# Shaping a minibinder against a bacterial nucleoside deaminase

The starting design is a 69-residue minibinder that sets two helices against a bacterial nucleoside deaminase. Helix 2 lies along the target's N-terminal helix, and both binder helices meet a neighboring target loop.

Target: MNYENYVDLAIESAIKSAVNGNLPYGCILLSPEGQVIETGENSILTKPDLIGHAEINLIQALKNKYSSDYLKQCTIVTSDEPCSMCSSAIYWAGFNRLIYGLSKQRFYREFGRDNPDWDFEISAKDILSKGGRDTEVIGPFLEDKILEMHKAYKAGKLK

Starting binder: MTKKEKLAAVKAGKDATDAILDEEAQEIIELMKANGGDDESQELLYQNQRAYLRSSAAFDRKAEEIRNS

Structure prediction before any mutation:
Amino acid sequence: MNYENYVDLAIESAIKSAVNGNLPYGCILLSPEGQVIETGENSILTKPDLIGHAEINLIQALKNKYSSDYLKQCTIVTSDEPCSMCSSAIYWAGFNRLIYGLSKQRFYREFGRDNPDWDFEISAKDILSKGGRDTEVIGPFLEDKILEMHKAYKAGKLK
Amino acid sequence: MTKKEKLAAVKAGKDATDAILDEEAQEIIELMKANGGDDESQELLYQNQRAYLRSSAAFDRKAEEIRNS
């Protein structure tokens, strides 16, 4: 299994989010075979939506499409390590696995805490480890590529 | 054509492209089941899924250009 390929697919969803006028954050839900069965884009700017993170939007789009038994076999893949809100939502959605690209630690090291009042520092692994069900957390992957995506977005060059 | 008609054409193109790519994905998945998911078939599915996501973004970009014209 090539986790970098899966993170690369999530980057495509993050680029699509930026194309649609939102922040460059994206995620995908993979079937057990590796097919994209749902996508999530950021919607904070265009709806607007205070909690319109890609992961939240993906989970809400699932509605009643899939049984809980099927979702237990699915993998969510995120361009960036999920925040505390999204990590909790991932737990409640019941996915087997989280694969993420850019860690929060690496993001803060590269860009600083531009909005320290909004930072909520707790790792996705810490949150997901508190549940009674096991959620495999795998990452980071492709951090340099994802940092370049964020730099391009900040420069108005992400297309 | 009107903006409404142009947007409908973009949606129709996206739906047709998505259908073709999904049919191809299902053929690749059946191949993977037959061969145990070898590296070649995994790469084919990755390329197919990447094409799906990239084309979806391209259609969105075209629709946005139309809305802003």
């Amino acid at each position: 299994m090539n986790y970098e390929n899966y993170v690369d697919l999530a980057i495509e969803s993050a680029i699509k989010s930026a194309v649609n006028g939102n922040l460059p954050y994206g995620c995908i839900l993979l079937s057990p075979e590796g097919q994209v069965i749902e996508t999530g884009e950021n919607s904070i700017l265009t709806k607007p939506d205070l909690i319109g993170h890609a992961e939240i939007n993906l989970i809400q789009a699932l509605k009643n499409k899939y049984s809980s038994d099927y979702l237990k076999q699915c993998t969510i893949v995120t361009s960036d390590e999920p925040c505390s809100m999204c990590s909790s939502a991932i737990y409640w959605a019941g996915f087997n696995r989280l694969i993420y690209g850019l860690s929060k630690q690496r993001f803060y090291r590269e860009f600083g805490r531009d909005n320290p009042d909004w930072d909520f520092e707790i790792s996705a692994k810490d949150i997901l480890s508190k549940g009674g069900r096991d959620t495999e957390v795998i990452g980071p992957f492709l951090e340099d590529k994802i940092l370049e995506m964020h730099k391009a977005y900040k420069a108005g060059k992400l297309k | 054509m009107t903006k409404k008609e142009k947007l409908a054409a973009v949606k129709a193109g996206k739906d047709a492209t998505d259908a073709i790519l999904d049919e191809e994905a299902q053929e690749i998945i059946e191949l993977m089941k037959a061969n145990g998911g070898d590296d070649e078939s995994q790469e084919l599915l990755y390329q197919n899924q990447r094409a799906y996501l990239r084309s979806s973004a391209a259609f969105d970009r075209k629709a946005e250009e139309i809305r802003n014209s």

All structures and binding effects here are computed, not measured. Each step makes substitutions in the parent sequence, the best design so far, which stays unchanged unless a replacement is stated. Substituted residues always belong to the binder.

## The target loop and its adjoining helix

Problem 1. D22 hydrogen-bonds to target Q35, Y46 to target D8, and L53 rests on target L9 and E12. What do D22→P, Y46→F and L53→K do?

Solution. Predicted binding is far weaker, with no reliable pose. Proline in a helix, a lost hydroxyl and a charge beside target L9 could each contribute.

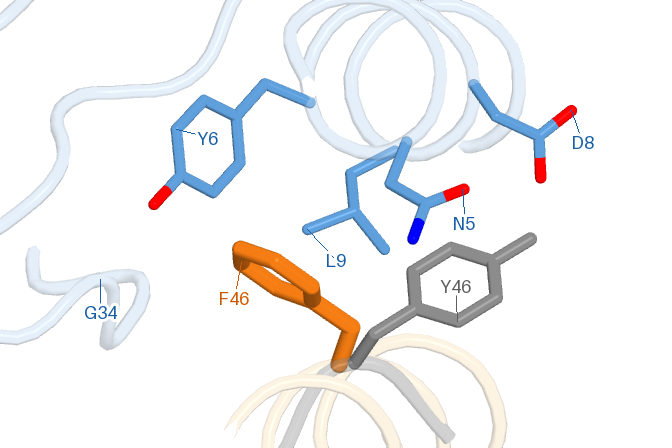
Y46→F overlaid on the parent pose near target N5, D8 and L9, with the old side chain gray, the new orange and target residues blue. The close-ups each come from a single predicted structure, whose polar contacts are dashed; only those that persist from model to model count as bonds in the text.

Problem 2. Q49 touches target L9, Q35 and V36, hydrogen-bonding to the V36 backbone. What follows from Q49→N?

Solution. It is predicted to destabilize the complex greatly, leaving the pose uncertain. In this parent, the shorter amide may reach the loop poorly.

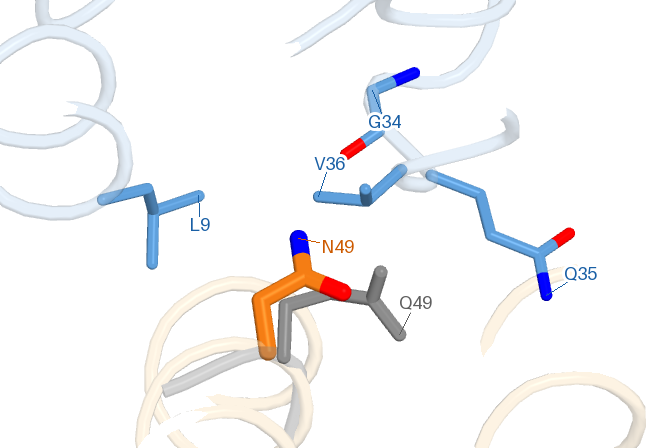
Q49→N overlaid near target L9, Q35 and V36.

Problem 3. I29 and Q49 lie against target Q35, and S56 against target K16. How do I29→K, Q49→Y and S56→E fare?

Solution. The set is computed to be highly unfavorable. No dependable pose emerges; tyrosine might crowd the loop, but its effect is not isolated.

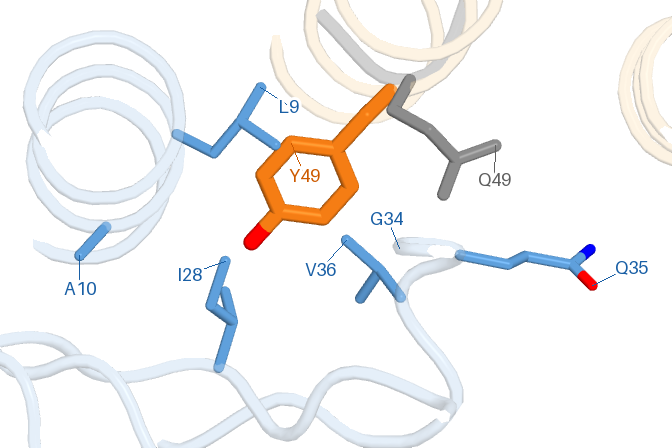
Q49→Y overlaid near target L9, I28 and V36.

Problem 4. L53 sits against target L9 and E12. What happens with L53→Y alone?

Solution. The variant is expected to be a much weaker binder, without a settled pose. The ring is probably too bulky here.

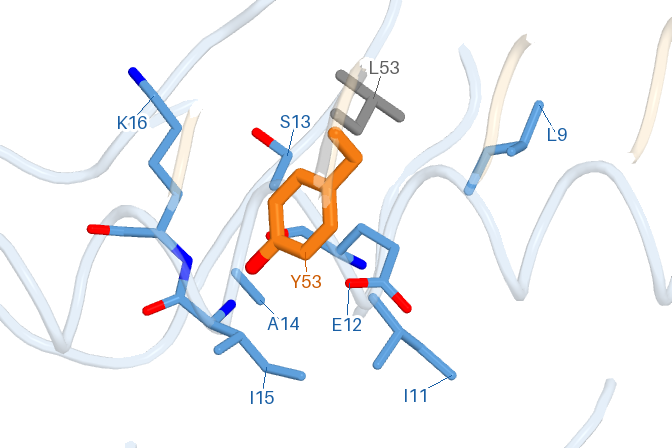
L53→Y overlaid near target L9, E12 and S13.

Problem 5. Binder K33 only grazes target E33. What does K33→E do?

Solution. It is predicted to stabilize the complex greatly and enters the parent sequence. Binder E43 gains a hydrogen bond to target N5, but the new glutamate sits near the like charge of target E33, so local contacts do not explain the gain.

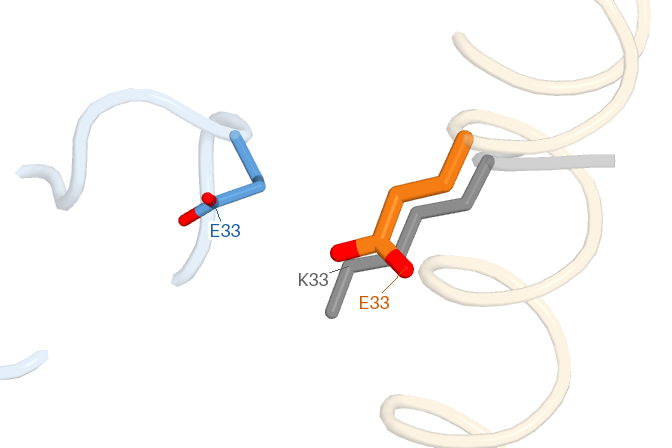
K33→E beside target E33.

Problem 6. I29 leans on target E33 and Q35, while R50 forms salt bridges with target D8 and E12. What comes of I29→K and R50→K?

Solution. Predicted binding is much weaker. K50 keeps only the D8 bridge. K29 hydrogen-bonds to target Q35 while binder D22 and Q26 lose their bonds to it, suggesting that lysine disrupts this network.

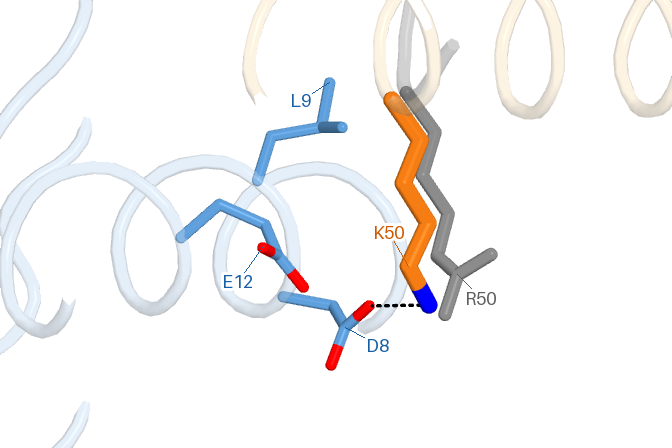
R50→K beside target D8, L9 and E12.

Problem 7. Q49 still bonds to the target V36 backbone. How does Q49→N fare with binder E33 present?

Solution. The substitution is predicted to be strongly deleterious. No clear pose results, perhaps again for lack of reach.

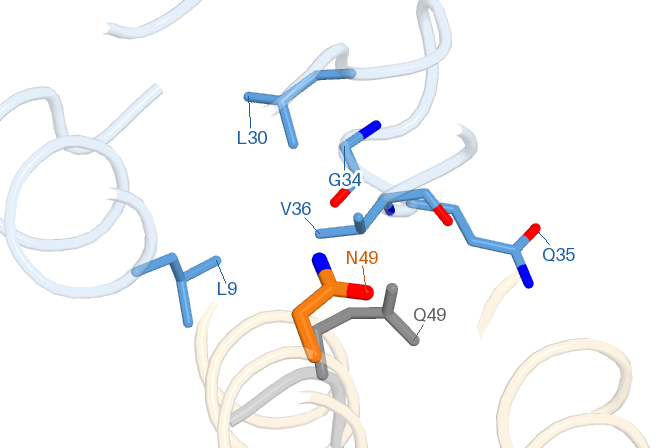
Q49→N overlaid near target G34, Q35 and V36.

Problem 8. L45 covers target G34, while Y46 and L53 share target L9. What about L45→T, Y46→D and L53→Y?

Solution. Together they are computed to be very unfavorable, and the pose is unresolved. L53→Y may suffice, given step 4, and aspartate could also repel target D8.

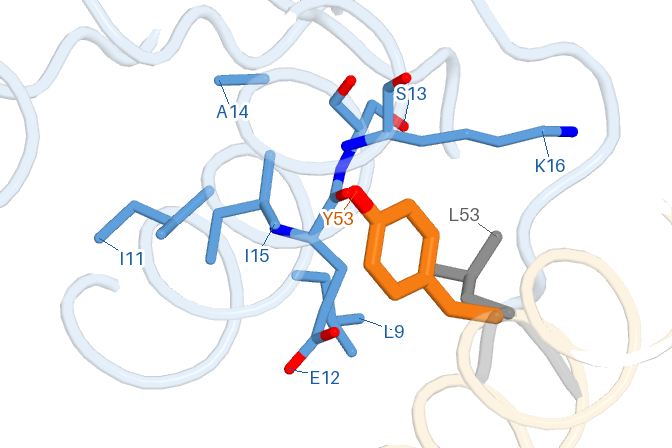
L53→Y overlaid near target L9, E12 and K16.

## Along the target's N-terminal helix

Problem 9. A57 touches target K16, and R61 brushes target V19. What do A57→L and R61→Q do?

Solution. Predicted binding is weaker. Both new side chains meet target V19, but binder E43 loses its bond to target N5, and binder D60 nears the like-charged target E41. These costs may outweigh the added packing.

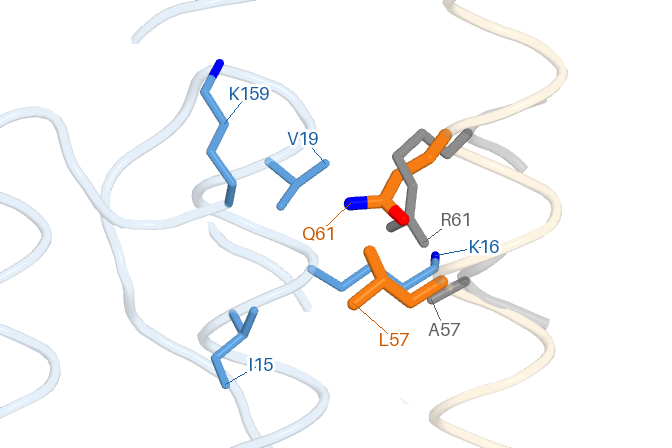
A57→L and R61→Q beside target I15, K16, V19 and K159.

Problem 10. R50 pairs with target D8 and E12, and A57 meets target K16. How do R50→K and A57→I fare?

Solution. The pair is predicted to be beneficial and is carried forward. K50 retains the D8 bridge, I57 spans target E12, I15 and K16, and binder D60 gains a hydrogen bond to target N20. Fuller packing plausibly helps, though neither substitution is tested alone.

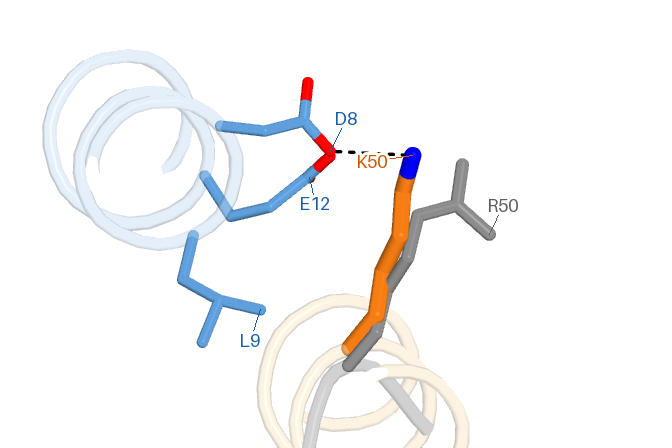
R50→K beside target D8, L9 and E12.

Problem 11. Q42 skims target M1, Y46 bonds to target D8, and L53 contacts target L9, E12 and V36. What follows from Q42→R, Y46→F and L53→K?

Solution. They are predicted to destabilize the complex severely, with no trustworthy pose. As in step 1, the missing hydroxyl or lysine among nonpolar neighbors may be responsible.

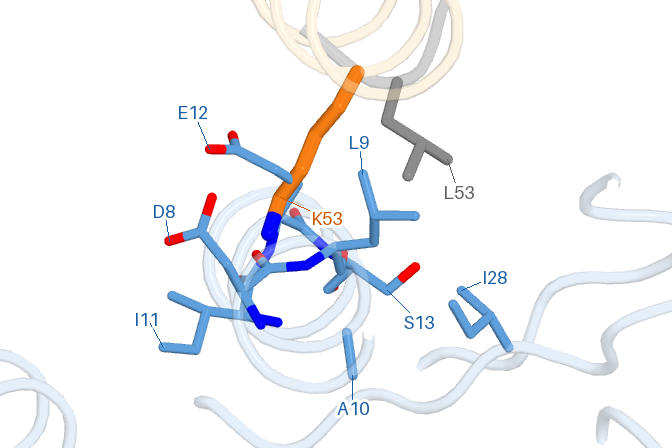
L53→K overlaid near target L9, E12 and I28.

## The loop and the interface edges

Problem 12. L45 rests on target G34, while R61 touches target V19 and bonds to the target K159 backbone. What do L45→Y and R61→E do?

Solution. A far weaker binder is expected, and its placement is uncertain. Tyrosine may crowd the loop, and glutamate cannot donate arginine's hydrogen bond.

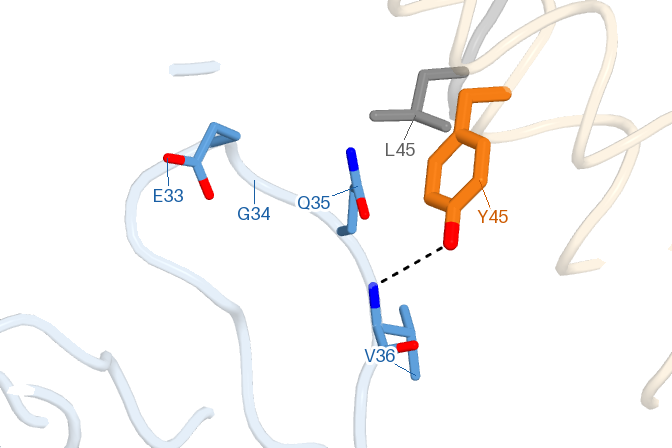
L45→Y beside target E33, G34, Q35 and V36.

Problem 13. D22 bonds to target Q35, Q49 to the target V36 backbone, and R54 pairs with target E12. What about D22→K, Q49→N and R54→K?

Solution. The combination is predicted to be roughly neutral and is not kept. N49 bonds to the backbones of target G34 and V36, and K54 preserves the salt bridge. Binder positions 22 and 26 lose their bonds to target Q35, possibly offsetting a gain.

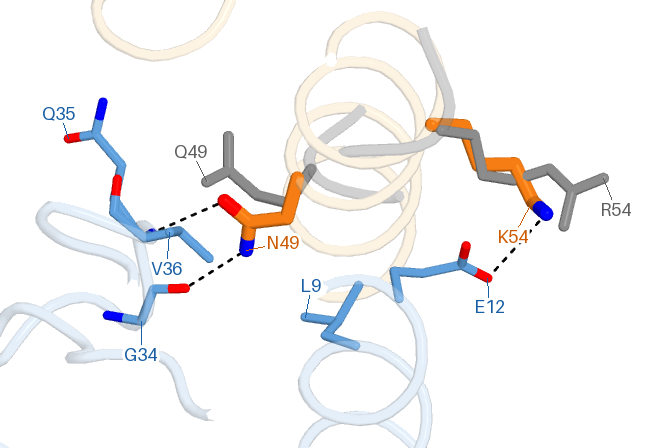
Q49→N and R54→K beside target E12, G34 and V36.

Problem 14. Binder E33 lies near target E33, Q49 bonds to target V36, and E64 has no lasting partner. How do E33→K, Q49→N and E64→V fare?

Solution. Predicted binding is stronger, and all three enter the parent sequence. N49 again bonds to target G34 and V36, K33 removes a like-charge pairing, and V64 just reaches target V19 and N20. Credit cannot be divided. The contrast with steps 2 and 7 suggests that asparagine depends on its surroundings, perhaps binder K50 and I57.

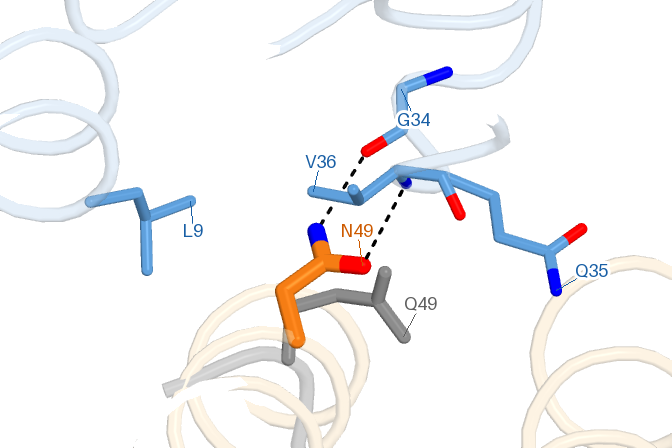
Q49→N beside target L9, G34, Q35 and V36.

## Around target L9, Q35 and K16

Problem 15. A25 touches target Q35, while Y46 covers target N5 and L9 and bonds to target D8. What comes of A25→N and Y46→G?

Solution. The pair is predicted to be highly deleterious, giving no firm pose. Glycine removes the ring and may loosen the helix.

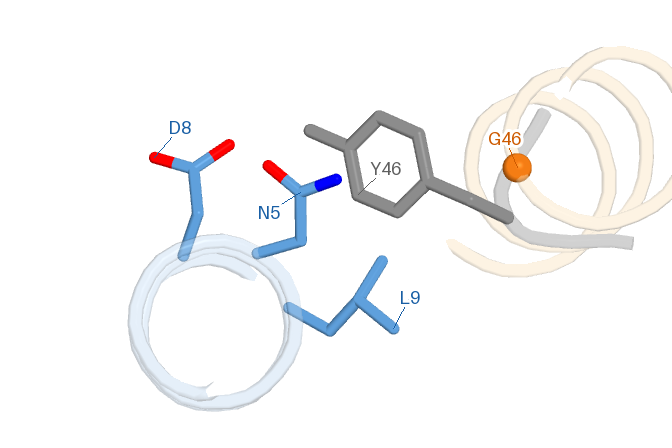
Y46→G overlaid near target N5, D8 and L9.

Problem 16. N49 holds the target backbone at G34 and V36. What does N49→L do?

Solution. Predicted binding is far weaker, and the pose is undefined. Leucine is similar in size but lacks the amide, which suggests that the hydrogen bonds matter.

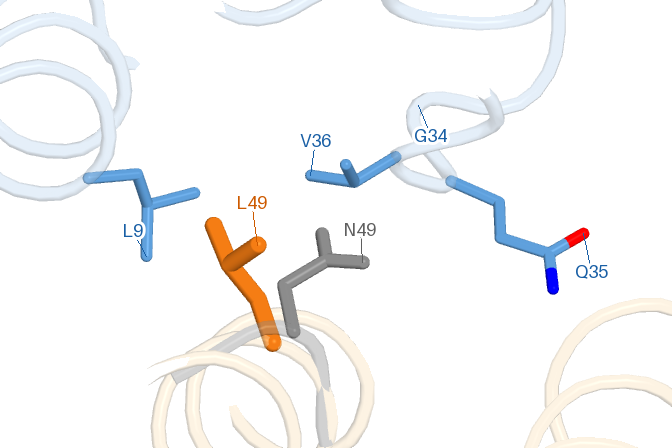
N49→L overlaid near target G34, Q35 and V36.

Problem 17. Y46 contacts target N5, D8 and L9, and L53 meets target L9, E12 and I28. What about Y46→T and L53→M?

Solution. This is computed to be very unfavorable, with no convincing pose. Threonine probably falls short of target D8, and flexible methionine may fit less snugly.

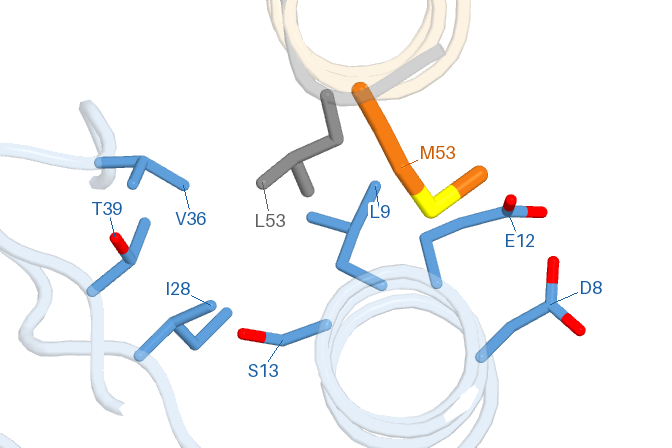
L53→M overlaid near target L9, E12 and I28.

Problem 18. I29 rests against target E33 and Q35, and Y46 against target N5 and L9. How do I29→K and Y46→A fare?

Solution. The result is expected to be a much weaker binder. It cannot be placed reliably, plausibly because both helices lose packing.

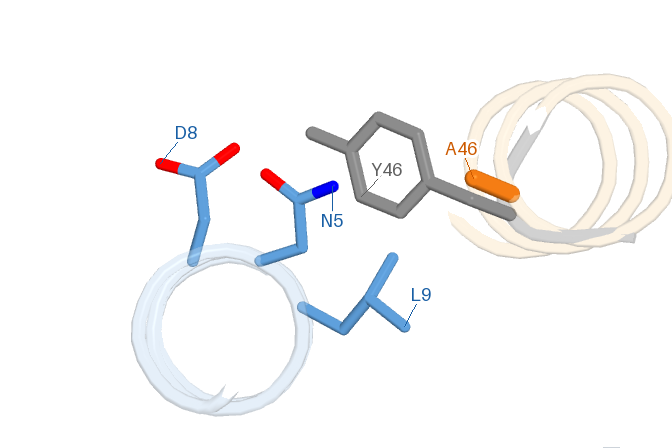
Y46→A overlaid near target N5, D8 and L9.

Problem 19. I29 contacts target E33 and Q35, while D60 forms a salt bridge with target K16 and bonds to target N20. What do I29→R and D60→N do?

Solution. They are predicted to destabilize the complex greatly, leaving no assured pose. Losing either the nonpolar contact or the salt bridge could explain this.

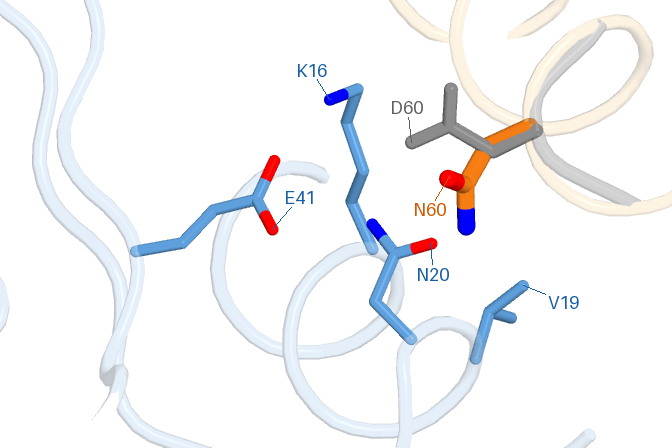
D60→N overlaid near target K16, N20 and E41.

## What the target wants from a binder

The best design comes from step 14. It differs from the start by Q49→N, R50→K, A57→I and E64→V, and its predicted binding is far stronger.

Final binder: MTKKEKLAAVKAGKDATDAILDEEAQEIIELMKANGGDDESQELLYQNNKAYLRSSIAFDRKAVEIRNS

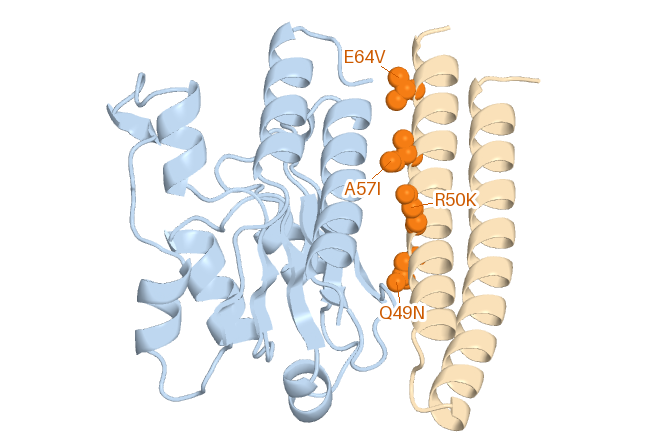
The final complex, with the target pale blue, the binder pale orange and side chains that differ from the start as orange spheres.

Along the target helix, the predictions favor binder Y46 to cover target L9 and bond to target D8, leucine at 53, and isoleucine at 57, tested only alongside K50. Binder R54 and D60 complement the charges of target E12 and K16, while binder R61 reaches the target K159 backbone.

At the loop, they favor an amide at binder position 49 that bonds to the target backbone: glutamine in the earlier parents, asparagine in the final one. Binder I29 and L45 supply aliphatic packing, and binder D22 and Q26 hydrogen-bond to target Q35.

Single substitutions argue against tyrosine at 53 and leucine at 49. With less certainty, because they come in combinations, the predictions also disfavor replacing Y46, L45 or D60, or putting a positive charge at binder position 29 or 53.